Biochemist: The target is a DUF4258 domain-containing protein from Thermodesulfobacteriota: MDLPYEPKKLETWIQEIRLLVSLEKVSLKKHCILRMRQRRISIDEFKEAMSHAKIVEYYQDDYPLPSALILGFTALGRPLHAVAALDQNSEMLWIITLYEPTIELWDDQFKNRK

The starting antibody Fv is: VH: QVQLQQSGAELMKPGASVKISCKSTGYMFDVLDLEWIKQRPGHGLEWIGEILPGAGEINYNEKFKGKATFTADTSSNTAYMQLSSLTFEDSAVYYCARASILNFSTILGYWGQGTSVTVSS VL: DIVMTQSPSSLSASLGGRVTITCKASQDIDDDIGWYQHRPGKGPRLLIHYASNLAPGIPSRFSGGGSGRDYSFNISNLEPEDIATYYCLQRLLDSTFGGGTKLEIK

Predicted structure:
């Protein structure tokens, strides 16, 4: 169990993340978009994976806002990891890092490092 | 609080190879990019490239392809840069730096102390 | 590649004075620029991020501005600890430093 002791706060957080993804209130920096192209991750794959995302790690001390590592899967089963921060003031989800985890570096559920 | 601790100074001969380490203390080592920067006296700072350890993804500045090789060991939160076929132009201080989440811009908020590499005959 | 042209390459100024450093990008970088201080014997330190935002713990005598391709960085009320080389860095697509500005205080 990698989630912190505050389960209700994290449940609210992930529900808001999924809602913002569904509303297309997501900000991707241009370097993240470049990496999506390099990894052949389409915007639709990103939206699909993140609409069902689960929190893997929570970074409550991150600045300027808490962030989390989230995990989702595309329709074809492709795992995606993202570091995301929830900006409640602007009602925006910020994607800081986005990549496909590998089984060389992560367990078979992509939740724990080898 | 993130800290980046680099390996010590290296005195090398032309043609040799050197491997510099950068150990991160922090829980975000493998999910954020780690950057390598060269500081050559009189030439300012130059971006060498970056590695995303959790994905095994590497992006080199074209000028450093073939010169620099990045690896990472996520079990020890340590990144490595190997410089091959050393020349006098490789004499520099090398920094590792980590991207930071400030206003969601991609900035280098955390820097190592630097590793001096001196190439001399 | 995005080229960052930083001016001037060196400066000399008096204690308590003010200096301005500029960086011009070869294309619009959407404010994705930071300003860094590099003192001898120390690692670089972030001063300004996203063109104009003061980094945590940095005195307000440091400031930044500009947009599009044209960015500026300003130090007022110069102190002896400000002797350093200053760099702009763009990180829109890849990363490119400006050539640096060496500041001396007399």
């Amino acid at each position: 169990m990698d989630l912190p002791y505050e389960p209700k706060k994290l449940e609210t957080w992930i529900q808001e993340i999924r809602l913002l993804v569904s509303l297309e209130k997501v900000s991707l920096k241009k370097h993240c978009i470049l990496r999506m192209r390099q990894r052949r991750i389409s915007i639709d794959e990103f939206k699909e994976a993140m609409s069902h995302a689960k929190i893997v790690e929570y970074y409550q001390d991150d600045y300027p806002l808490p962030s989390a590592l989230i995990l989702g899967f595309t329709a074809l089963g492709r795992p995606l990891h993202a570091v995301a921060a929830l900006d409640q003031n602007s009602e925006m989800l910020w994607i800081i890092t986005l990549y496909e985890p590998t089984i060389e570096l992560w367990d078979d559920q992509f939740k724990n490092r080898k | 609080q993130v800290q980046l601790q680099q390996s010590g100074a290296e005195l090398m001969k032309p043609g040799a190879s050197v491997k510099i380490s950068c150990k991160s203390t922090g829980y975000m080592f493998d999910v954020l990019d780690l950057e390598w920067i060269k500081q050559r006296p009189g030439h300012g700072l130059e971006w060498i490239g970056e590695i995303l350890p959790g994905a095994g993804e590497i992006n080199y500045n074209e000028k450093f392809k073939g010169k620099a090789t990045f690896t990472a060991d996520t079990s020890s939160n340590t990144a490595y840069m190997q410089l091959s076929s050393l020349t006098f132009e490789d004499s520099a201080v090398y920094y590792c730096a980590r991207a930071s989440i400030l206003n969601f811009s991609t900035i280098l908020g955390y820097w190592g102390q630097g590793t001096s590499v001196t190439v001399s005959s | 590649d995005i080229v960052m042209t930083q001016s001037p390459s060196s400066l000399s100024a008096s204690l308590g004075g003010r200096v301005t450093i500029t960086c011009k990008a070869s294309q619009d970088i959407d404010d994705d620029i930071g300003w860094y201080q590099h003192r001898p014997g120390k690692g670089p330190r972030l001063l300004i991020h996203y063109a104009s935002n003061l980094a945590p713990g940095i005195p307000s005598r440091f400031s930044g501005g500009g947009s599009g391709r044209d960015y500026s960085f300003n130090i007022s009320n110069l102190e002896p600890e400000d002797i350093a080389t200053y760099y702009c860095l763009q990180r829109l697509l890849d990363s490119t430093f400006g050539g640096g500005t060496k500041l001396e205080i007399k």

Numbering is sequential along each chain. H: and L: mark the antibody's heavy and light chains, and unprefixed residues are the target's. What is the site like?

Structural biologist: Helices supply Lys30, His31, Arg35 and Arg39. Strands offer a largely hydrophobic surface, including Tyr59, Val83, Trp94, Ile96 and Tyr99, and loops add Asp62, Trp106 and Arg113. Every structure and outcome here comes from a model, not a measurement.

Biochemist: The first step puts tyrosine in place of H:Val31, which nestles against Tyr59, Leu69, Val83, Tyr99 and Trp106, with a backbone hydrogen bond to Thr97. True or false: predicted binding strengthens.

Structural biologist: False; it gets far weaker, and the model cannot place the antibody reliably. The pocket probably lacks room for a ring. The starting design remains the incumbent, our best so far.

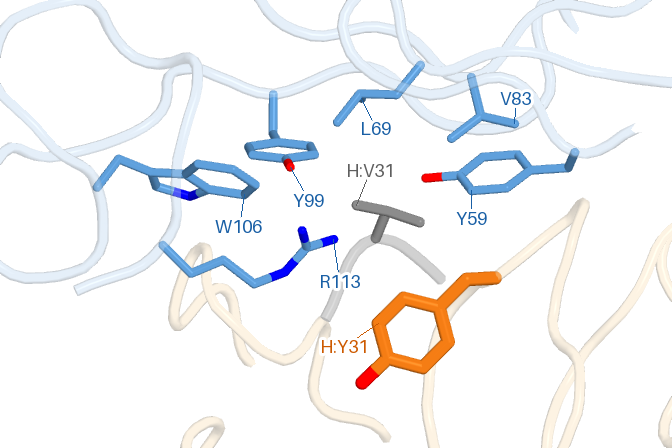
Tyrosine in place of H:Val31, overlaid on the earlier pose near Tyr59, Val83 and Trp106, with the old side chain gray, the new orange and target residues blue. Only one of the repeated predictions is pictured each time, with dashes for its possible hydrogen bonds; a bond that most other predictions lack is treated as absent in the text.

Biochemist: Next come tyrosine in place of H:Leu52, which rests on Thr97 and Tyr99, and arginine in place of H:Gly54, which grazes Tyr99, Pro101, Thr102, Leu105 and Trp106. What do they do to predicted affinity?

Structural biologist: They lower it sharply, leaving no dependable structure. Either larger side chain might crowd the surface around Tyr99.

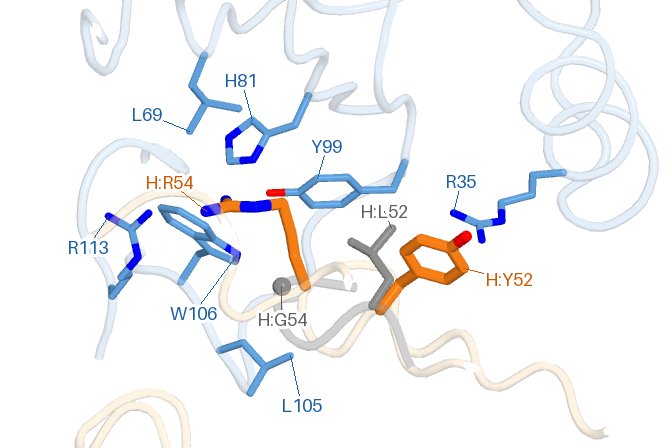
Tyrosine in place of H:Leu52 and arginine in place of H:Gly54, overlaid on the earlier pose near Tyr99, Leu105 and Trp106.

Biochemist: Take tyrosine in place of H:Leu52 again, with serine in place of H:Leu102, which lies against Tyr63 and Pro64. Briefly, how does binding change?

Structural biologist: Predicted binding erodes badly, and the pose is uncertain. The recurring tyrosine is suspect, but serine also gives up hydrophobic surface, so I cannot separate them.

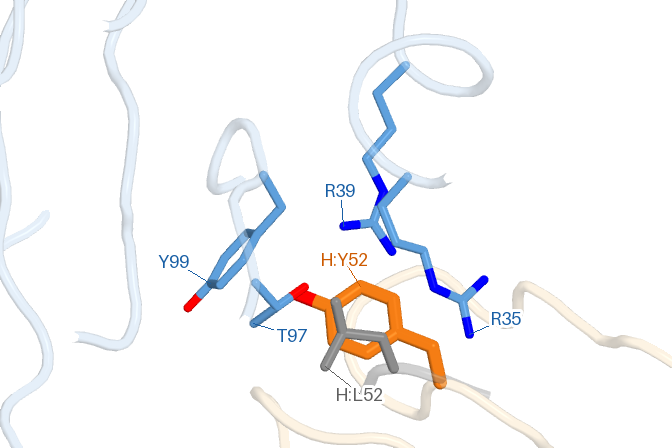
Tyrosine in place of H:Leu52, with Arg35, Arg39, Thr97 and Tyr99.

Biochemist: Give me a call on phenylalanine in place of H:Leu32, which only brushes Ile96 and Thr97: keep, cut or indifferent?

Structural biologist: Cut; modelled binding is much worse, with no trustworthy pose. Light contact need not mean spare room, and the ring may disturb CDR-H1.

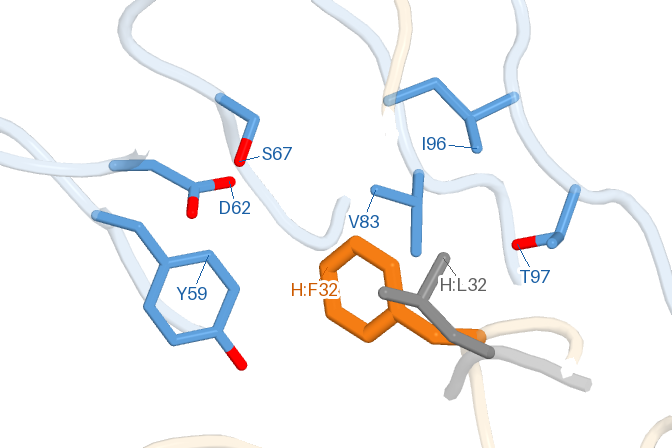
Phenylalanine in place of H:Leu32, with Val83, Ile96 and Thr97.

Biochemist: Now isoleucine in place of H:Glu50, which forms a salt bridge with Arg35, and asparagine in place of H:Gly54, beside Tyr99 and Trp106. The predicted effect?

Structural biologist: Negative. The complex is too uncertain to read, but isoleucine cannot pair with arginine, and position 54 may have little space for a side chain.

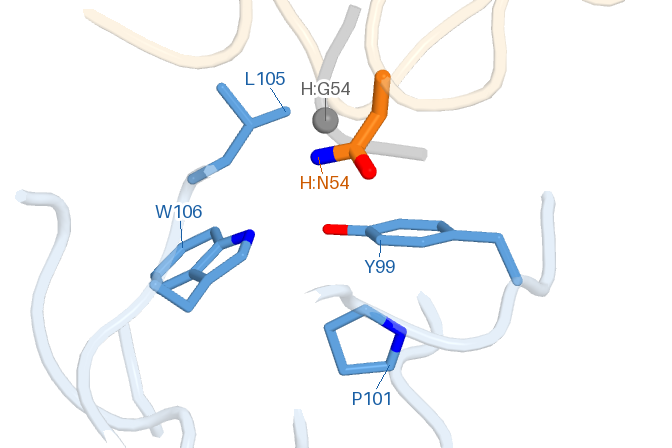
Asparagine in place of H:Gly54, with Tyr99, Pro101, Leu105 and Trp106.

Biochemist: H:Ala55 sits on Tyr99, and L:Pro56 on Tyr63. True or false: phenylalanine in place of H:Ala55, with leucine in place of L:Pro56, strengthens predicted binding.

Structural biologist: False; it weakens, and no clear pose emerges. The ring may be too bulky beside Tyr99, or losing proline may loosen CDR-L2.

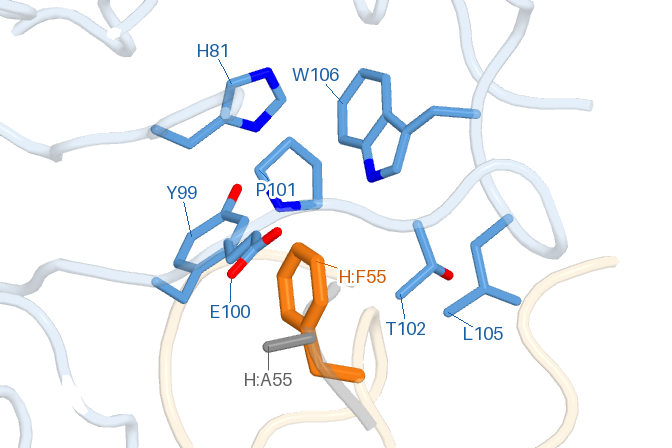
Phenylalanine in place of H:Ala55, with Tyr99, Pro101 and Trp106.

Biochemist: What about leucine in place of H:Gly54, by Tyr99 and Trp106, with phenylalanine in place of L:Leu92, which leans on Lys30? What happens to affinity?

Structural biologist: It is predicted to fall steeply, again without a reliable placement. Charged, polar and hydrophobic replacements for H:Gly54 have all lost, suggesting a tight spot, though each came with another substitution.

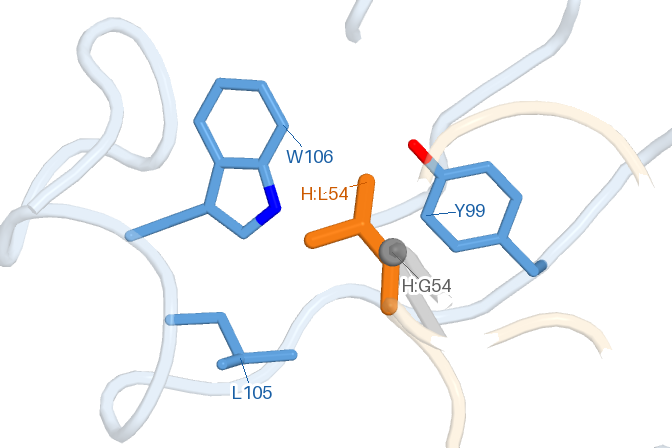
Leucine in place of H:Gly54, with Tyr99, Leu105 and Trp106.

Biochemist: Next is threonine in place of H:Ser105, which skims Lys29, and serine in place of H:Thr106, which lies against His31. How does binding change?

Structural biologist: Predicted binding improves, and this becomes the incumbent. H:Thr105 still only skims Lys29, and H:Ser106 makes no lasting contact. The contacts don't explain the gain; perhaps CDR-H3 settles differently.

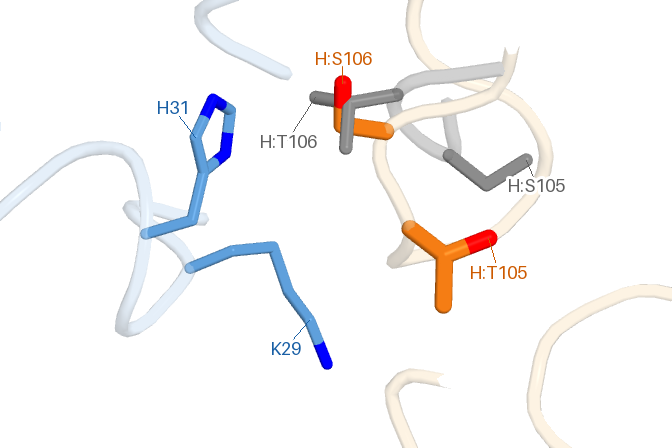
Threonine in place of H:Ser105 and serine in place of H:Thr106, with Lys29 and His31.

Biochemist: Then asparagine in place of H:Asp30, which packs and pairs with Arg113, and glycine in place of H:Ser106, which has no steady partner. Keep, cut or indifferent?

Structural biologist: Cut; computed binding is far worse, and the pose is in doubt. Asparagine lacks the charge for that salt bridge, and glycine may make CDR-H3 too flexible.

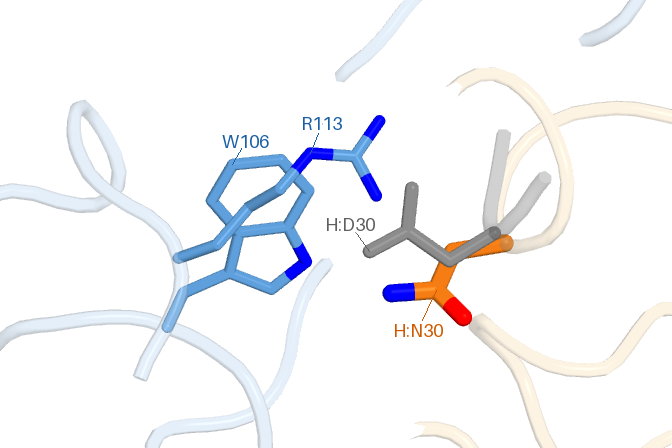
Asparagine in place of H:Asp30, with Trp106 and Arg113.

Biochemist: Consider phenylalanine in place of H:Leu52, on Thr97 and Tyr99, with serine in place of H:Gly56, which lightly meets Leu105. A verdict on the predicted effect?

Structural biologist: Negative. The ring packs against Arg39 and Tyr99 but leaves Thr97, while the serine finds no steady partner. H:Val31 loses its backbone hydrogen bond to Thr97, and H:Ala55 comes off Tyr99. The ring may be displacing its neighbours.

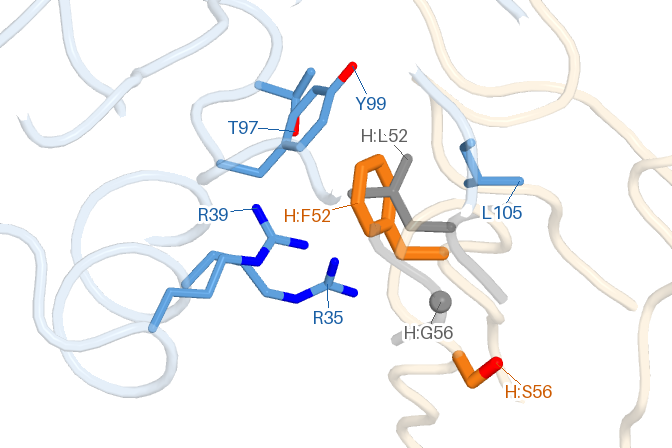
Phenylalanine in place of H:Leu52 and serine in place of H:Gly56, with Arg39, Thr97, Tyr99 and Leu105.

Biochemist: True or false: asparagine in place of H:Leu52, at that same spot, with glutamine in place of L:Asp30, which grazes Lys30, strengthens predicted binding.

Structural biologist: False; it gets much weaker, with no convincing pose. Designs with rings or a polar amide at 52 all fare worse, so leucine's size and greasiness probably both matter, though it was never changed alone. Removing an acid near Lys30 could also cost.

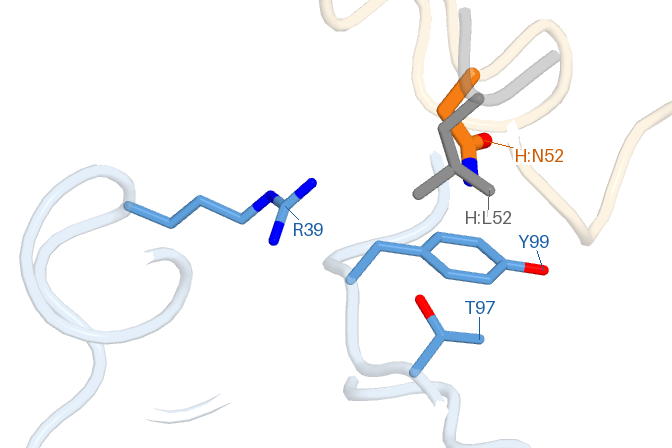
Asparagine in place of H:Leu52, with Arg39, Thr97 and Tyr99.

Biochemist: H:Asp33 makes a salt bridge with Arg35. What does glutamate in place of H:Asp33 do to predicted affinity?

Structural biologist: It raises it greatly, giving a new incumbent. The glutamate pairs with Arg39. H:Met28 gains packing on Val83 and H:Asp30 on Leu105, while H:Gly54 hydrogen-bonds to Thr102, backbone to backbone. H:Val31 gives up Tyr99 and its bond to Thr97, and H:Phe104 loses a backbone bond to Lys29. The extra methylene probably lets the acid reach its partner while the loops reseat.

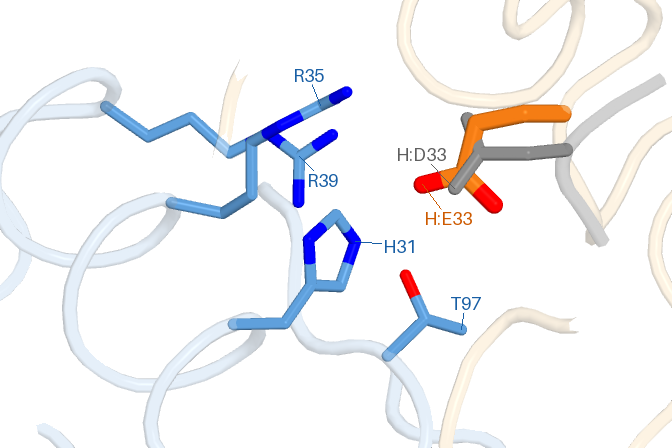
Glutamate in place of H:Asp33, with His31, Arg35, Arg39 and Thr97.

Biochemist: Now isoleucine in place of H:Ala99, which has no stable target contact, and tyrosine in place of L:Asp32, which just reaches His31. Briefly, how does binding change?

Structural biologist: Modelled binding gets a boost, and both substitutions join the incumbent. The tyrosine packs against His31 and hydrogen-bonds to it and to the backbone of Lys30 and His31. The isoleucine only brushes Asp62 and Ile96. H:Leu32 gains packing on Val83, H:Ile101 on Leu65, and H:Glu33 a hydrogen bond to Thr97. H:Thr105 and L:Tyr50 come off Lys29, and L:Pro56 off Tyr63. A ring with a hydroxyl seems suited to that helix, but neither substitution was tried alone.

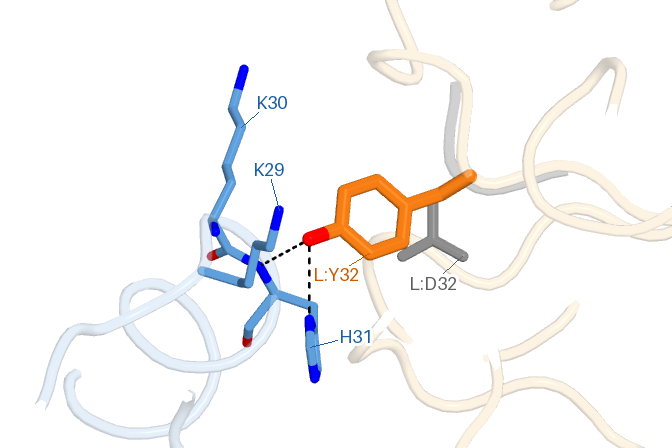
Tyrosine in place of L:Asp32, with Lys29, Lys30 and His31.

Biochemist: H:Phe104 lies against Leu65, Ala85, Leu86, Asp87 and Trp94, while H:Tyr110 packs on and hydrogen-bonds to Asp62. Your call on aspartate in place of H:Phe104, with arginine in place of H:Tyr110?

Structural biologist: Cut; predicted binding is far worse. The aspartate pairs with Lys29 and still touches Trp94, but abandons the rest of the patch. The arginine leaves Asp62 for Tyr63. H:Met28 and H:Leu32 gain some packing, but H:Glu57 loses its bridge to Arg35, H:Ile101 leaves Leu65, and L:Asp30 leaves Lys30. A new salt bridge probably cannot repay the lost aromatic contacts.

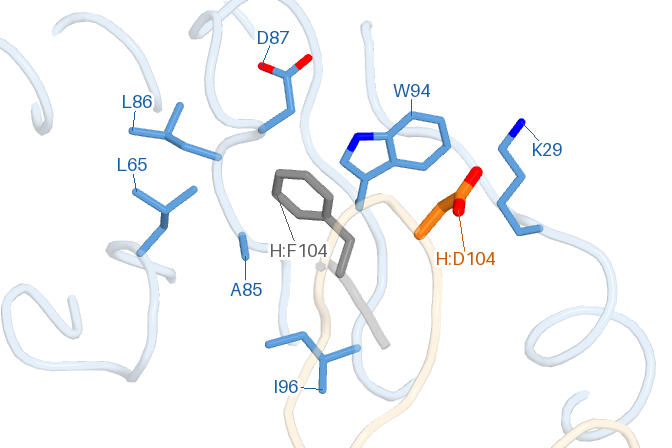
Aspartate in place of H:Phe104, with Lys29, Leu65, Ala85 and Trp94.

Biochemist: Which design is best overall?

Structural biologist: The one carrying H:Glu33, H:Ile99, H:Thr105, H:Ser106 and L:Tyr32. It is predicted to bind far better than the start, with a confidently modelled interface: VH: QVQLQQSGAELMKPGASVKISCKSTGYMFDVLELEWIKQRPGHGLEWIGEILPGAGEINYNEKFKGKATFTADTSSNTAYMQLSSLTFEDSAVYYCARISILNFTSILGYWGQGTSVTVSS VL: DIVMTQSPSSLSASLGGRVTITCKASQDIDDYIGWYQHRPGKGPRLLIHYASNLAPGIPSRFSGGGSGRDYSFNISNLEPEDIATYYCLQRLLDSTFGGGTKLEIK

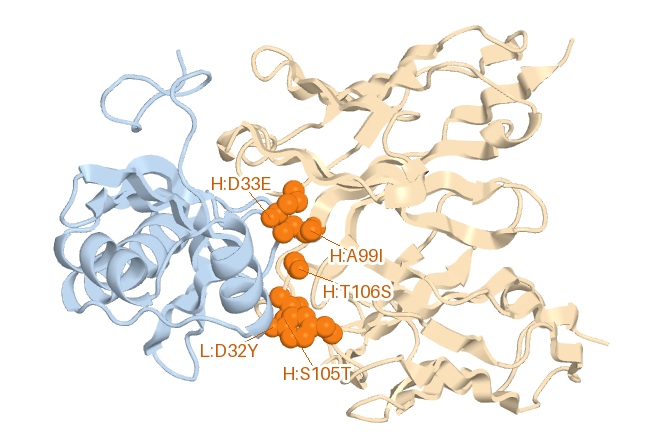
The whole final complex, with the target pale blue, the antibody pale orange and side chains that differ from the start as orange spheres.

Biochemist: So what does this target want from a binder?

Structural biologist: The predictions favor acids facing its arginines: H:Glu33 and H:Glu57 reach both Arg35 and Arg39, H:Glu50 pairs with Arg35, and H:Asp30 with Arg113. At H:33, the longer acid does much better.

They favor modest hydrophobic side chains on the strands, with H:Val31 among Tyr59, Leu69 and Val83, H:Leu32 on Val83, and H:Leu52 and H:Ala55 on Tyr99, next to glycine at H:54. Aromatics appear to suit other spots: H:Phe104 on the Leu65 and Trp94 patch, L:Tyr32 at His31, and H:Tyr110 at Asp62, which H:Arg98 and H:Ile101 also engage.

They argue against rings at H:31 and H:32. Less firmly, since those substitutions came in pairs, they disfavor added bulk at H:52, H:54 and H:55, neutralizing the acids that face arginines, and trading hydrophobic packing for polar or charged groups.